# Mutations in a minibinder against a cyanobacterial SCP domain-containing protein

The target was an SCP domain-containing protein from Cyanophyceae.

Target sequence: MGKFKVKAGLLATVVLLNVSLVQQAQASVSQEVIQLVNQARSQGRLCGNQRFASTQSVSINASLNRAAQAHSSDMAARQQMSHTGSNGSSAGQRAKQAGYGSTFVAENVGLGYTSASAVVNGWLKSPGHCRNIMNPAYNEAGVGAVRGRDGRLYWTMKLGRNR

Starting binder sequence: MADISYGVSFDENDDDALFLAILQALYDFQDKGFNIKKASDEELLERYKEFRRENGLTRPDDEVKAVFEKAVKKLRQ

Computed backbone of the complex, before any changes:
Amino acid sequence: MGKFKVKAGLLATVVLLNVSLVQQAQASVSQEVIQLVNQARSQGRLCGNQRFASTQSVSINASLNRAAQAHSSDMAARQQMSHTGSNGSSAGQRAKQAGYGSTFVAENVGLGYTSASAVVNGWLKSPGHCRNIMNPAYNEAGVGAVRGRDGRLYWTMKLGRNR
Amino acid sequence: MADISYGVSFDENDDDALFLAILQALYDFQDKGFNIKKASDEELLERYKEFRRENGLTRPDDEVKAVFEKAVKKLRQ
């Protein structure tokens, strides 16, 4: 029994280190995506036939990050891109479950893009995704990216408004 | 193969959220050829019914239509 205490303690330390590395990688992905999103928002652009003026940056929100990361994990586990969680949840319900104070949430998802630049550029070329990015009503965002067993990245960005 | 999807989730009882969701739907309709500036009352009613159906709204029609009309007015400016 005493020798298993030492082994259990070592295992707990390794688990804690791995969780910290995953959290740092997700924070870095969020920063990279949101930097590109804010670059687009600062310049204004056409989304389809509609012009959006330059607007203020969005801030990274920890609850939206958690919700986006959890949804990317859910999609990757199911190998299915969807705005509906495996438990039937909506984007707004997932944000609320993660502690976000509003149910006014936009969601862009992506599958198979290999970098933050690729997925943001893909979203900006799509009128509906572009409008979610350029909408001045949003002031906060969160991002997740999880690689599935199929080797593909499952991307989630949530945009919200803190009142 | 790369793919993307977008959506909006909102509380229909929050007028600011509802207004923004309606604006997004009207933009989507315009990308598909709907002409908001020249649309008849009948065409606007059909787009309203489409929006209501697609989002499963349960709020009374008169309340949602008031917000819908504000969004239409905004885009016609």
């Amino acid at each position: 029994m005493g020798k298993f205490k030492v082994k259990a303690g070592l295992l707990a330390t390794v688990v804690l280190l791995n969780v910290s590395l995953v959290q740092q990688a997700q924070a870095s992905v969020s920063q990279e995506v949101i930097q590109l999103v804010n670059q687009a928002r600062s310049q204004g652009r056409l989304c389809g036939n509609q012009r959006f003026a330059s607007t203020q940056s969005v801030s990274i929100n920890a609850s939206l990050n958690r919700a986006a990361q959890a949804h990317s994990s859910d999609m990757a586990a199911r190998q299915q891109m969807s705005h509906t969680g495996s438990n039937g949840s909506s984007a707004g319900q997932r944000a609320k479950q993660a502690g976000y104070g509003s149910t006014f949430v936009a969601e862009n998802v992506g599958l198979g893009y290999t970098s933050a630049s690729a997925v943001v550029n893909g979203w900006l070329k799509s009128p509906g995704h572009c409008r979610n990015i350029m909408n001045p009503a949003y002031n906060e965002a969160g991002v997740g990216a999880v690689r599935g067993r199929d080797g593909r990245l499952y991307w989630t960005m949530k945009l919200g408004r803190n009142r | 193969m790369a793919d993307i999807s977008y959506g909006v989730s909102f509380d229909e009882n929050d007028d600011d959220a509802l207004f923004l969701a309606i604006l997004q739907a009207l933009y989507d309709f315009q990308d598909k050829g709907f002409n908001i500036k020249k649309a008849s009352d009948e065409e606007l009613l059909e787009r309203y019914k489409e929006f209501r159906r697609e989002n499963g709204l349960t709020r009374p029609d008169d309340e949602v239509k008031a917000v819908f009309e504000k969004a239409v007015k905004k885009l016609r400016q």

All structures and binding effects described here were predicted computationally, not measured.

## Leu20 to Trp

Leu20, in the binder's first helix, rested against target Phe104 and Ala137. Its mutation to Trp appeared beneficial to predicted binding, and this candidate became the parent for subsequent mutations. The indole kept both contacts and reached target Asn135 and Pro136, probably burying more surface.

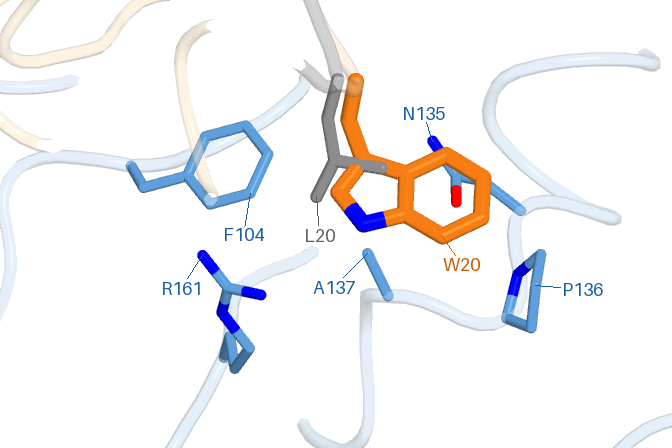
Binder Leu20 (gray) to Trp (orange), with target residues including Phe104, Asn135, Pro136 and Ala137 in blue. Here and below, any dashes link polar atoms that lie close in one sampled model; some don't hold up in repeat predictions, and the text doesn't count them.

## Ala17 to Leu

Ala17, in the same helix, also touched target Phe104. With Leu there, the binder was expected to grip more loosely than the parent. Leu17 still met Phe104, but binder Phe10 lost that contact and Trp20 lost target Pro136, suggesting crowding.

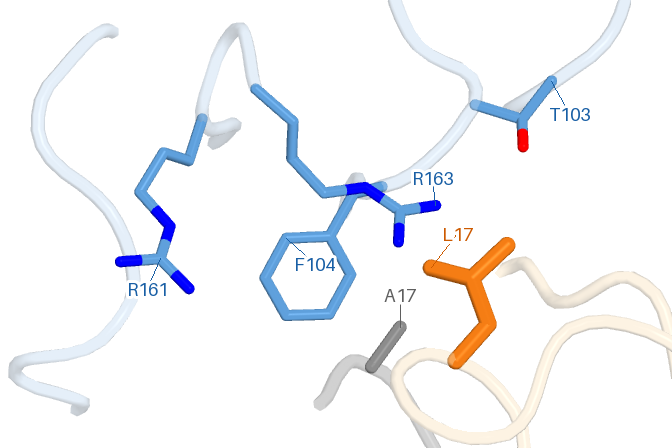
Binder Ala17 to Leu beside target Thr103 and Phe104.

## Ile4 to Met and Gly7 to Asp

In the binder's first strand, Ile4 lay against target Tyr113, Trp123 and His129, while the Gly7 backbone hydrogen-bonded to target Glu107 and Asn132. Introducing Met4 and Asp7 made predicted binding stronger, and both were carried forward. The old contacts persisted, with Met4 adding target Gly122 and Asp7 adding target His83. Either could have improved the fit.

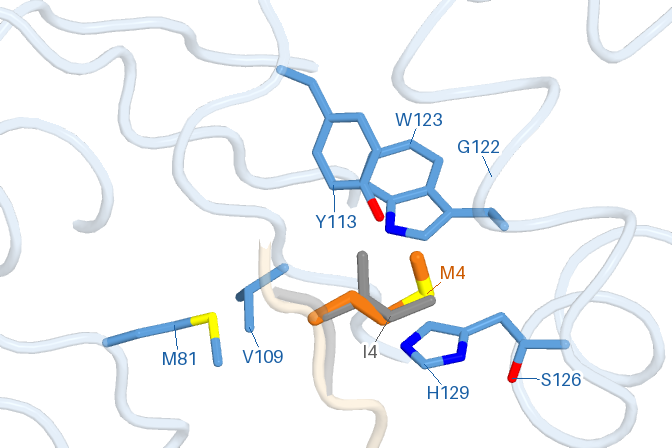
Binder Ile4 to Met among target Tyr113, Gly122, Trp123 and His129.

## Asp3 to Ile, Met4 to Ile and Tyr6 to Ser

Along this strand, Asp3 touched target Met81, Met4 occupied the aromatic site, and Tyr6 covered target Gly128 and His129. With Ile3, Ile4 and Ser6, the modelled interface was much less stable. Packing against target Gly122 and Gly128 disappeared, as did the bond from Asp7 to target Asn132, so several small losses may have accumulated.

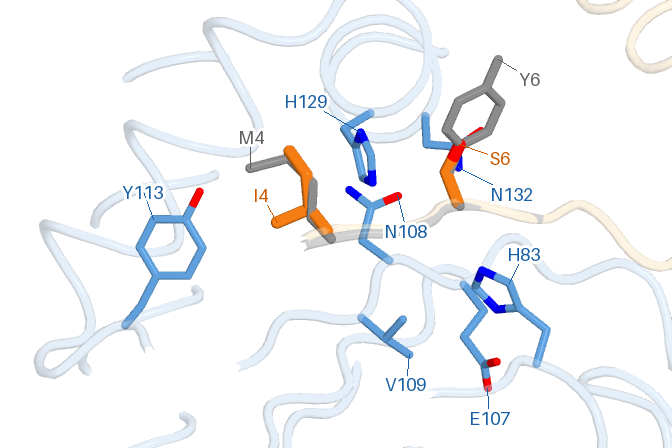
Binder Met4 to Ile and Tyr6 to Ser near target Tyr113, His129 and Asn132.

## Asp3 to Leu, Ser5 to Glu and Val8 to Phe

Binder Asp3 paired with the backbone of target Leu111, Ser5 hydrogen-bonded to target His83, and Val8 only grazed the target. Together, Leu3, Glu5 and Phe8 appeared highly detrimental to predicted binding. Despite new packing, the side-chain bond to His83 vanished, Ser9 lost target Ala91 and Gly92, and Trp20 lost target Phe104. The bulkier strand may have seated differently.

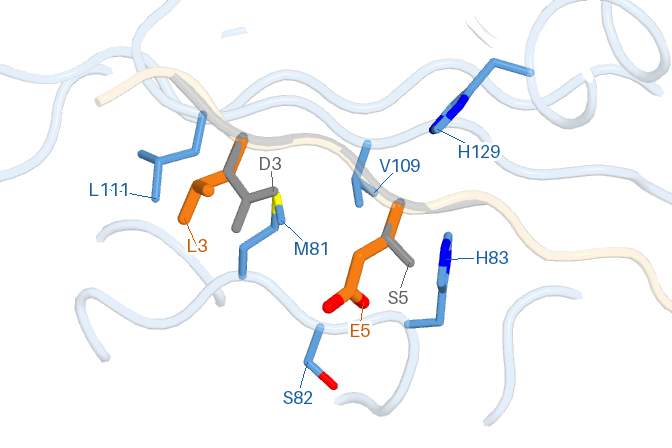
Binder Ser5 to Glu and Asp3 to Leu with target Met81, His83 and Leu111.

## Met4 to Gln and Ser9 to Glu

Binder Met4 sat among the target's aromatic rings, and Ser9 met target Ala91 and Gly92. Once they became Gln and Glu, the predicted grip was looser than the parent's. Both formed new hydrogen bonds, including Gln4 to target Tyr113 and Glu9 to target Ser90, but Trp20 lost target Phe104. The bonds perhaps failed to repay the cost of stripping water from polar groups.

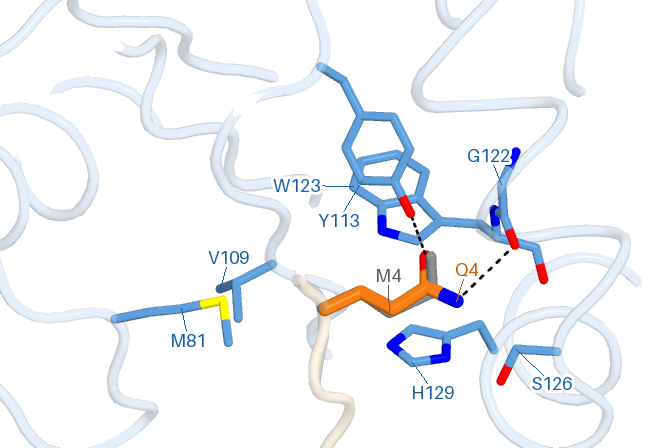
Binder Met4 to Gln among target Tyr113, Gly122 and Trp123.

## Met4 to Ile and Trp20 to Ala

Binder Met4 reached target Gly122, while Trp20 spanned the patch around target Phe104 and Pro136. Mutating them to Ile and Ala made predicted binding far weaker, and no reliable bound arrangement emerged. Since earlier designs had accommodated Ile4, removal of the indole was the likelier cause, although it was not tested alone.

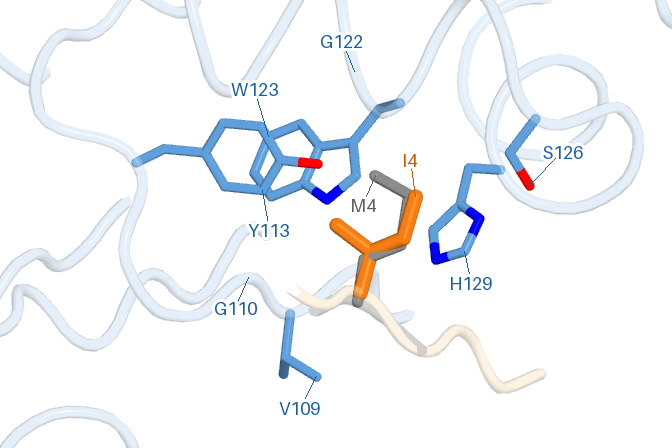
Binder Met4 to Ile with target Tyr113, Trp123 and His129.

## Met4 to Thr

This candidate changed only Met4, which contacted target Tyr113, Gly122, Trp123 and His129. With Thr, the modelled interface was less stable. Like Ile, Thr kept the aromatic contacts but missed Gly122, suggesting that short, branched side chains filled the site less well.

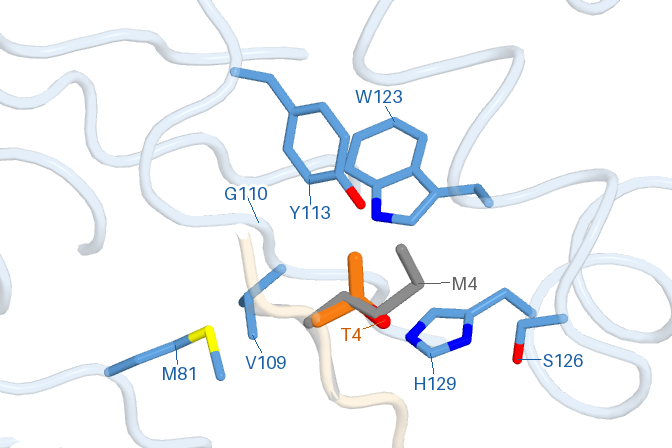
Binder Met4 to Thr near target Tyr113, Trp123 and His129.

## Asp3 to Phe, Tyr6 to His and Val8 to Ile

In the parent, Asp3 met target Met81, Tyr6 lay over target Gly128 and His129, and Val8 made little contact. The combination of Phe3, His6 and Ile8 appeared detrimental to computed binding. His6 preserved the tyrosine's contacts, while Phe3 gained packing with target Leu111 and Ile8 with target Ala106. The contacts did not explain the decline.

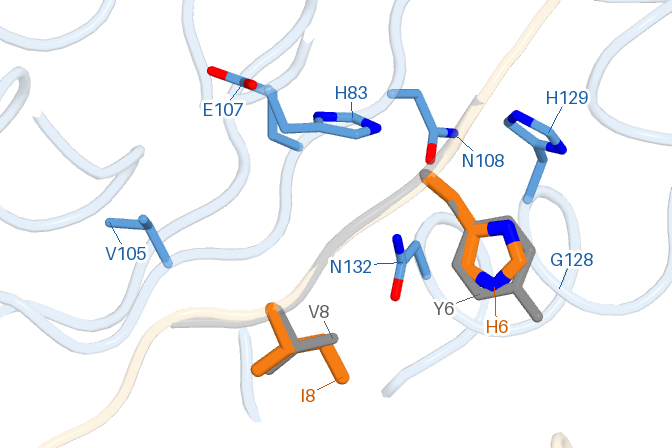
Binder Tyr6 to His and Val8 to Ile beside target Val105, Gly128 and His129.

## Asp7 to Asn, Asp11 to Glu and Asp31 to Gly

The binder's Asp7 backbone bonded to target Asn132, its loop residue Asp11 brushed target Thr103, and its helical Asp31 formed a salt bridge with target Arg131. With Asn7, Glu11 and Gly31, it was expected to hold far more loosely than the parent. Glu11 settled against Thr103, but the bridge disappeared, along with bonds from binder positions 7 and 24 to Asn132. These losses probably mattered, and glycine may also have destabilized the helix.

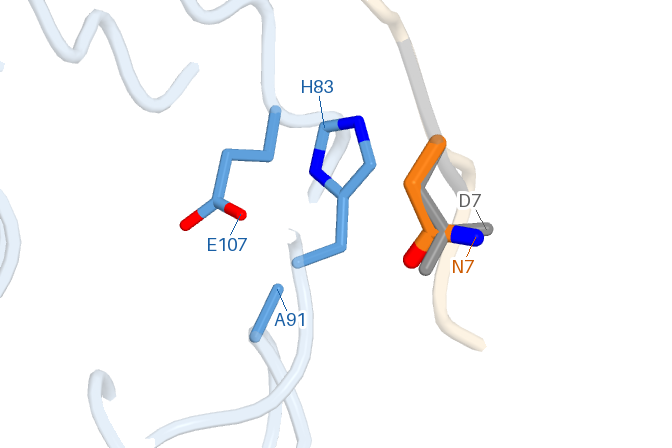
Binder Asp7 to Asn with target His83, Ala91 and Glu107.

## Met1 to Asp, Phe10 to Gln and Trp20 to Thr

The binder's Met1 backbone bonded to target Arg152, while loop residue Phe10 and helical Trp20 shared target Phe104. Substituting Asp, Gln and Thr, respectively, weakened predicted binding. Asp1 and Gln10 largely disengaged, and Thr20 retained only Phe104, so reduced nonpolar burial was a plausible cause.

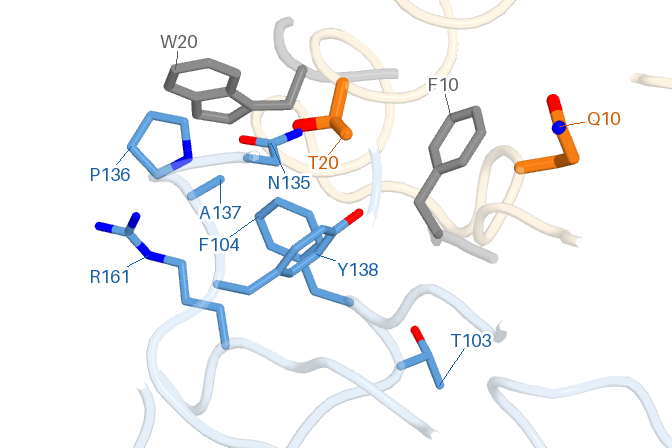
Binder Trp20 to Thr and Phe10 to Gln near target Phe104, Pro136 and Ala137.

## Asp3 to Leu

Binder Asp3 touched target Met81 and bonded to the backbone of target Leu111. After mutation to Leu alone, the modelled interface was about as stable as before, and the parent was retained. Leu added packing against Leu111 to little effect, perhaps because the unchanged backbone pairing mattered more.

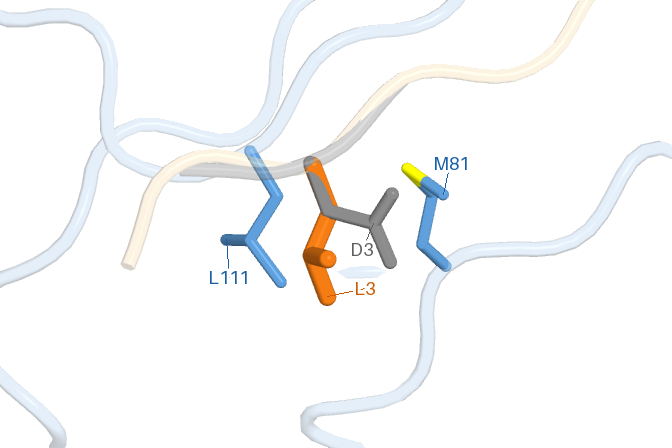
Binder Asp3 to Leu beside target Met81 and Leu111.

## Asp3 to Leu, Asp16 to Glu and Gln30 to Val

This candidate combined Leu3, beside target Met81, with two helix mutations: Asp16, which skimmed target Arg161, became Glu, and Gln30, which hydrogen-bonded to target Asn49, became Val. The set appeared beneficial to predicted binding, and all three entered the parent. Glu16 formed salt bridges with target Arg161 and Arg163 and lay against target Phe104, whereas Val30 made little contact. As Leu3 alone had been neutral, the longer reach of Glu16 was the likeliest explanation, though this candidate did not isolate it.

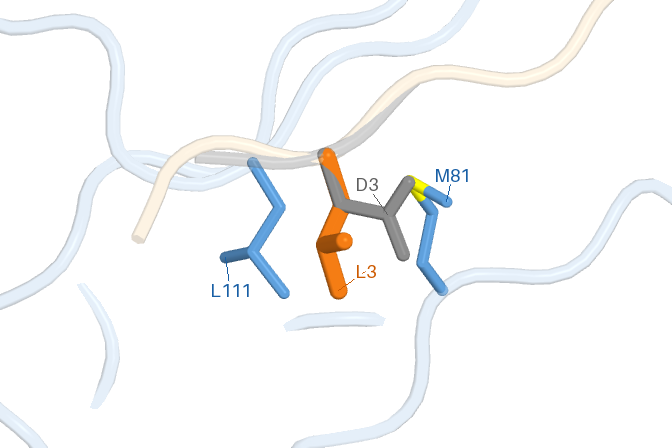
Binder Asp3 to Leu with target Met81 and Leu111.

## Phe10 to Ile, Tyr27 to Val and Asp28 to Ala

In the new parent, Phe10 only grazed target Thr103, Tyr27 rested on target Gln50, Phe52 and Arg131, and Asp28 paired with that arginine. With Ile10, Val27 and Ala28, the predicted grip was far looser. The binder could not be placed reliably, possibly because Arg131 had lost both an aromatic neighbor and a complementary charge.

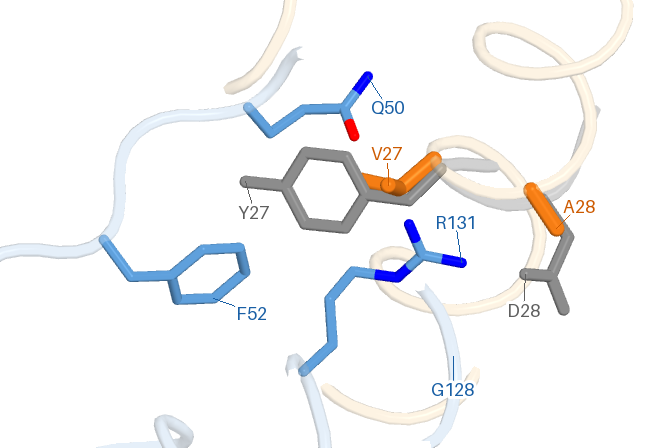
Binder Tyr27 to Val and Asp28 to Ala, superimposed on the parent's pose, near target Gln50, Phe52 and Arg131.

## Asp14 to Gln

Asp14, in a binder loop, formed a salt bridge with target Arg163. Mutation to Gln made computed binding much weaker. The neutral amide found no lasting partner, and binder Glu16 lost target Arg163 and Phe104, suggesting that Asp14 also helped organize neighboring contacts.

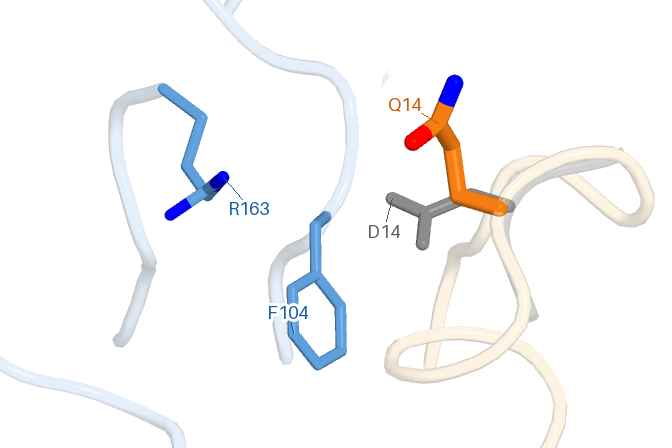
Binder Asp14 to Gln near target Phe104 and Arg163.

## Ala17 to Gly and Trp20 to Phe

Binder Ala17 and Trp20 both leaned on target Phe104. After mutation to Gly and Phe, the modelled interface was far less stable. Gly17 scarcely reached Phe104, and Phe20 missed target Asn135 and Pro136. Reduced packing and a more flexible helix could each have contributed.

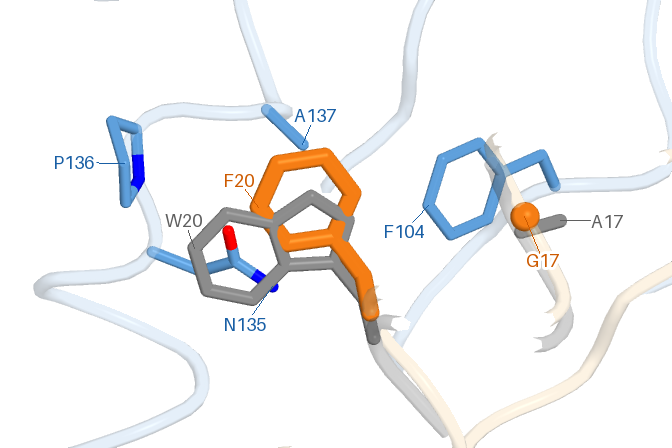
Binder Trp20 to Phe and Ala17 to Gly with target Phe104, Asn135, Pro136 and Ala137.

## Glu16 to Asp

Binder Glu16 engaged target Phe104, Arg161 and Arg163. Reverting it to Asp appeared detrimental to predicted binding. Only the bridge to Arg161 survived. Because the charge was unchanged, the result pointed to side-chain length and supported a role for Glu16 in the earlier gain.

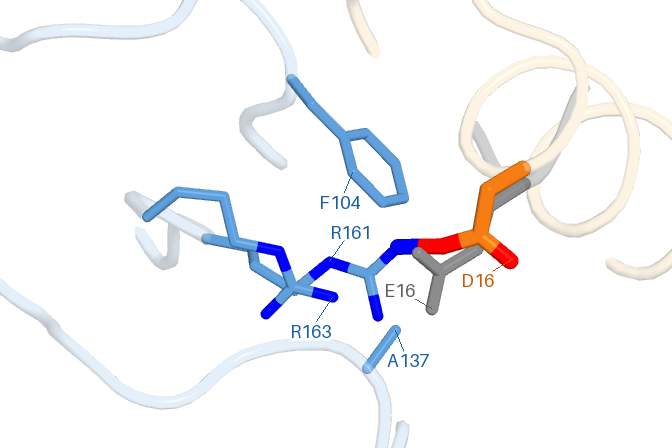
Binder Glu16 to Asp beside target Phe104, Arg161 and Arg163.

## The resulting design and the target's preferences

The best design carried Leu3, Met4, Asp7, Glu16, Trp20 and Val30. Its interface was modelled with confidence, and its predicted binding was far better than that of the starting design.

Final binder sequence: MALMSYDVSFDENDDEALFWAILQALYDFVDKGFNIKKASDEELLERYKEFRRENGLTRPDDEVKAVFEKAVKKLRQ

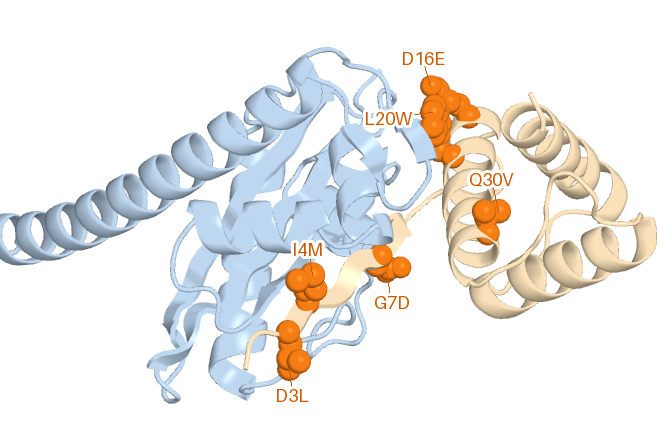
The final complex, with the target pale blue, the binder pale orange and the mutated side chains as orange spheres.

The predictions favored a binder strand whose backbone paired with target Val105, Glu107, Val109 and Leu111. Along it, position 4 preferred long, nonpolar Met among the target's aromatic rings, whereas position 3 accepted Asp or Leu. The best design kept small Ser5 and Ser9 and aromatic Tyr6, although these, like Asp7, were only varied in combinations.

In the binder's helix and the preceding loop, the predictions favored a broad Trp20 and a small Ala17 against target Phe104, with acidic Asp14 and Glu16 facing the target's Arg161 and Arg163 patch. Combined mutations also supported keeping binder Tyr27, Asp28 and Asp31 around target Arg131. The changes to avoid, on these predictions, were shrinking binder positions 4, 16 or 20, enlarging position 17, and removing the acidic partners of the target's arginines.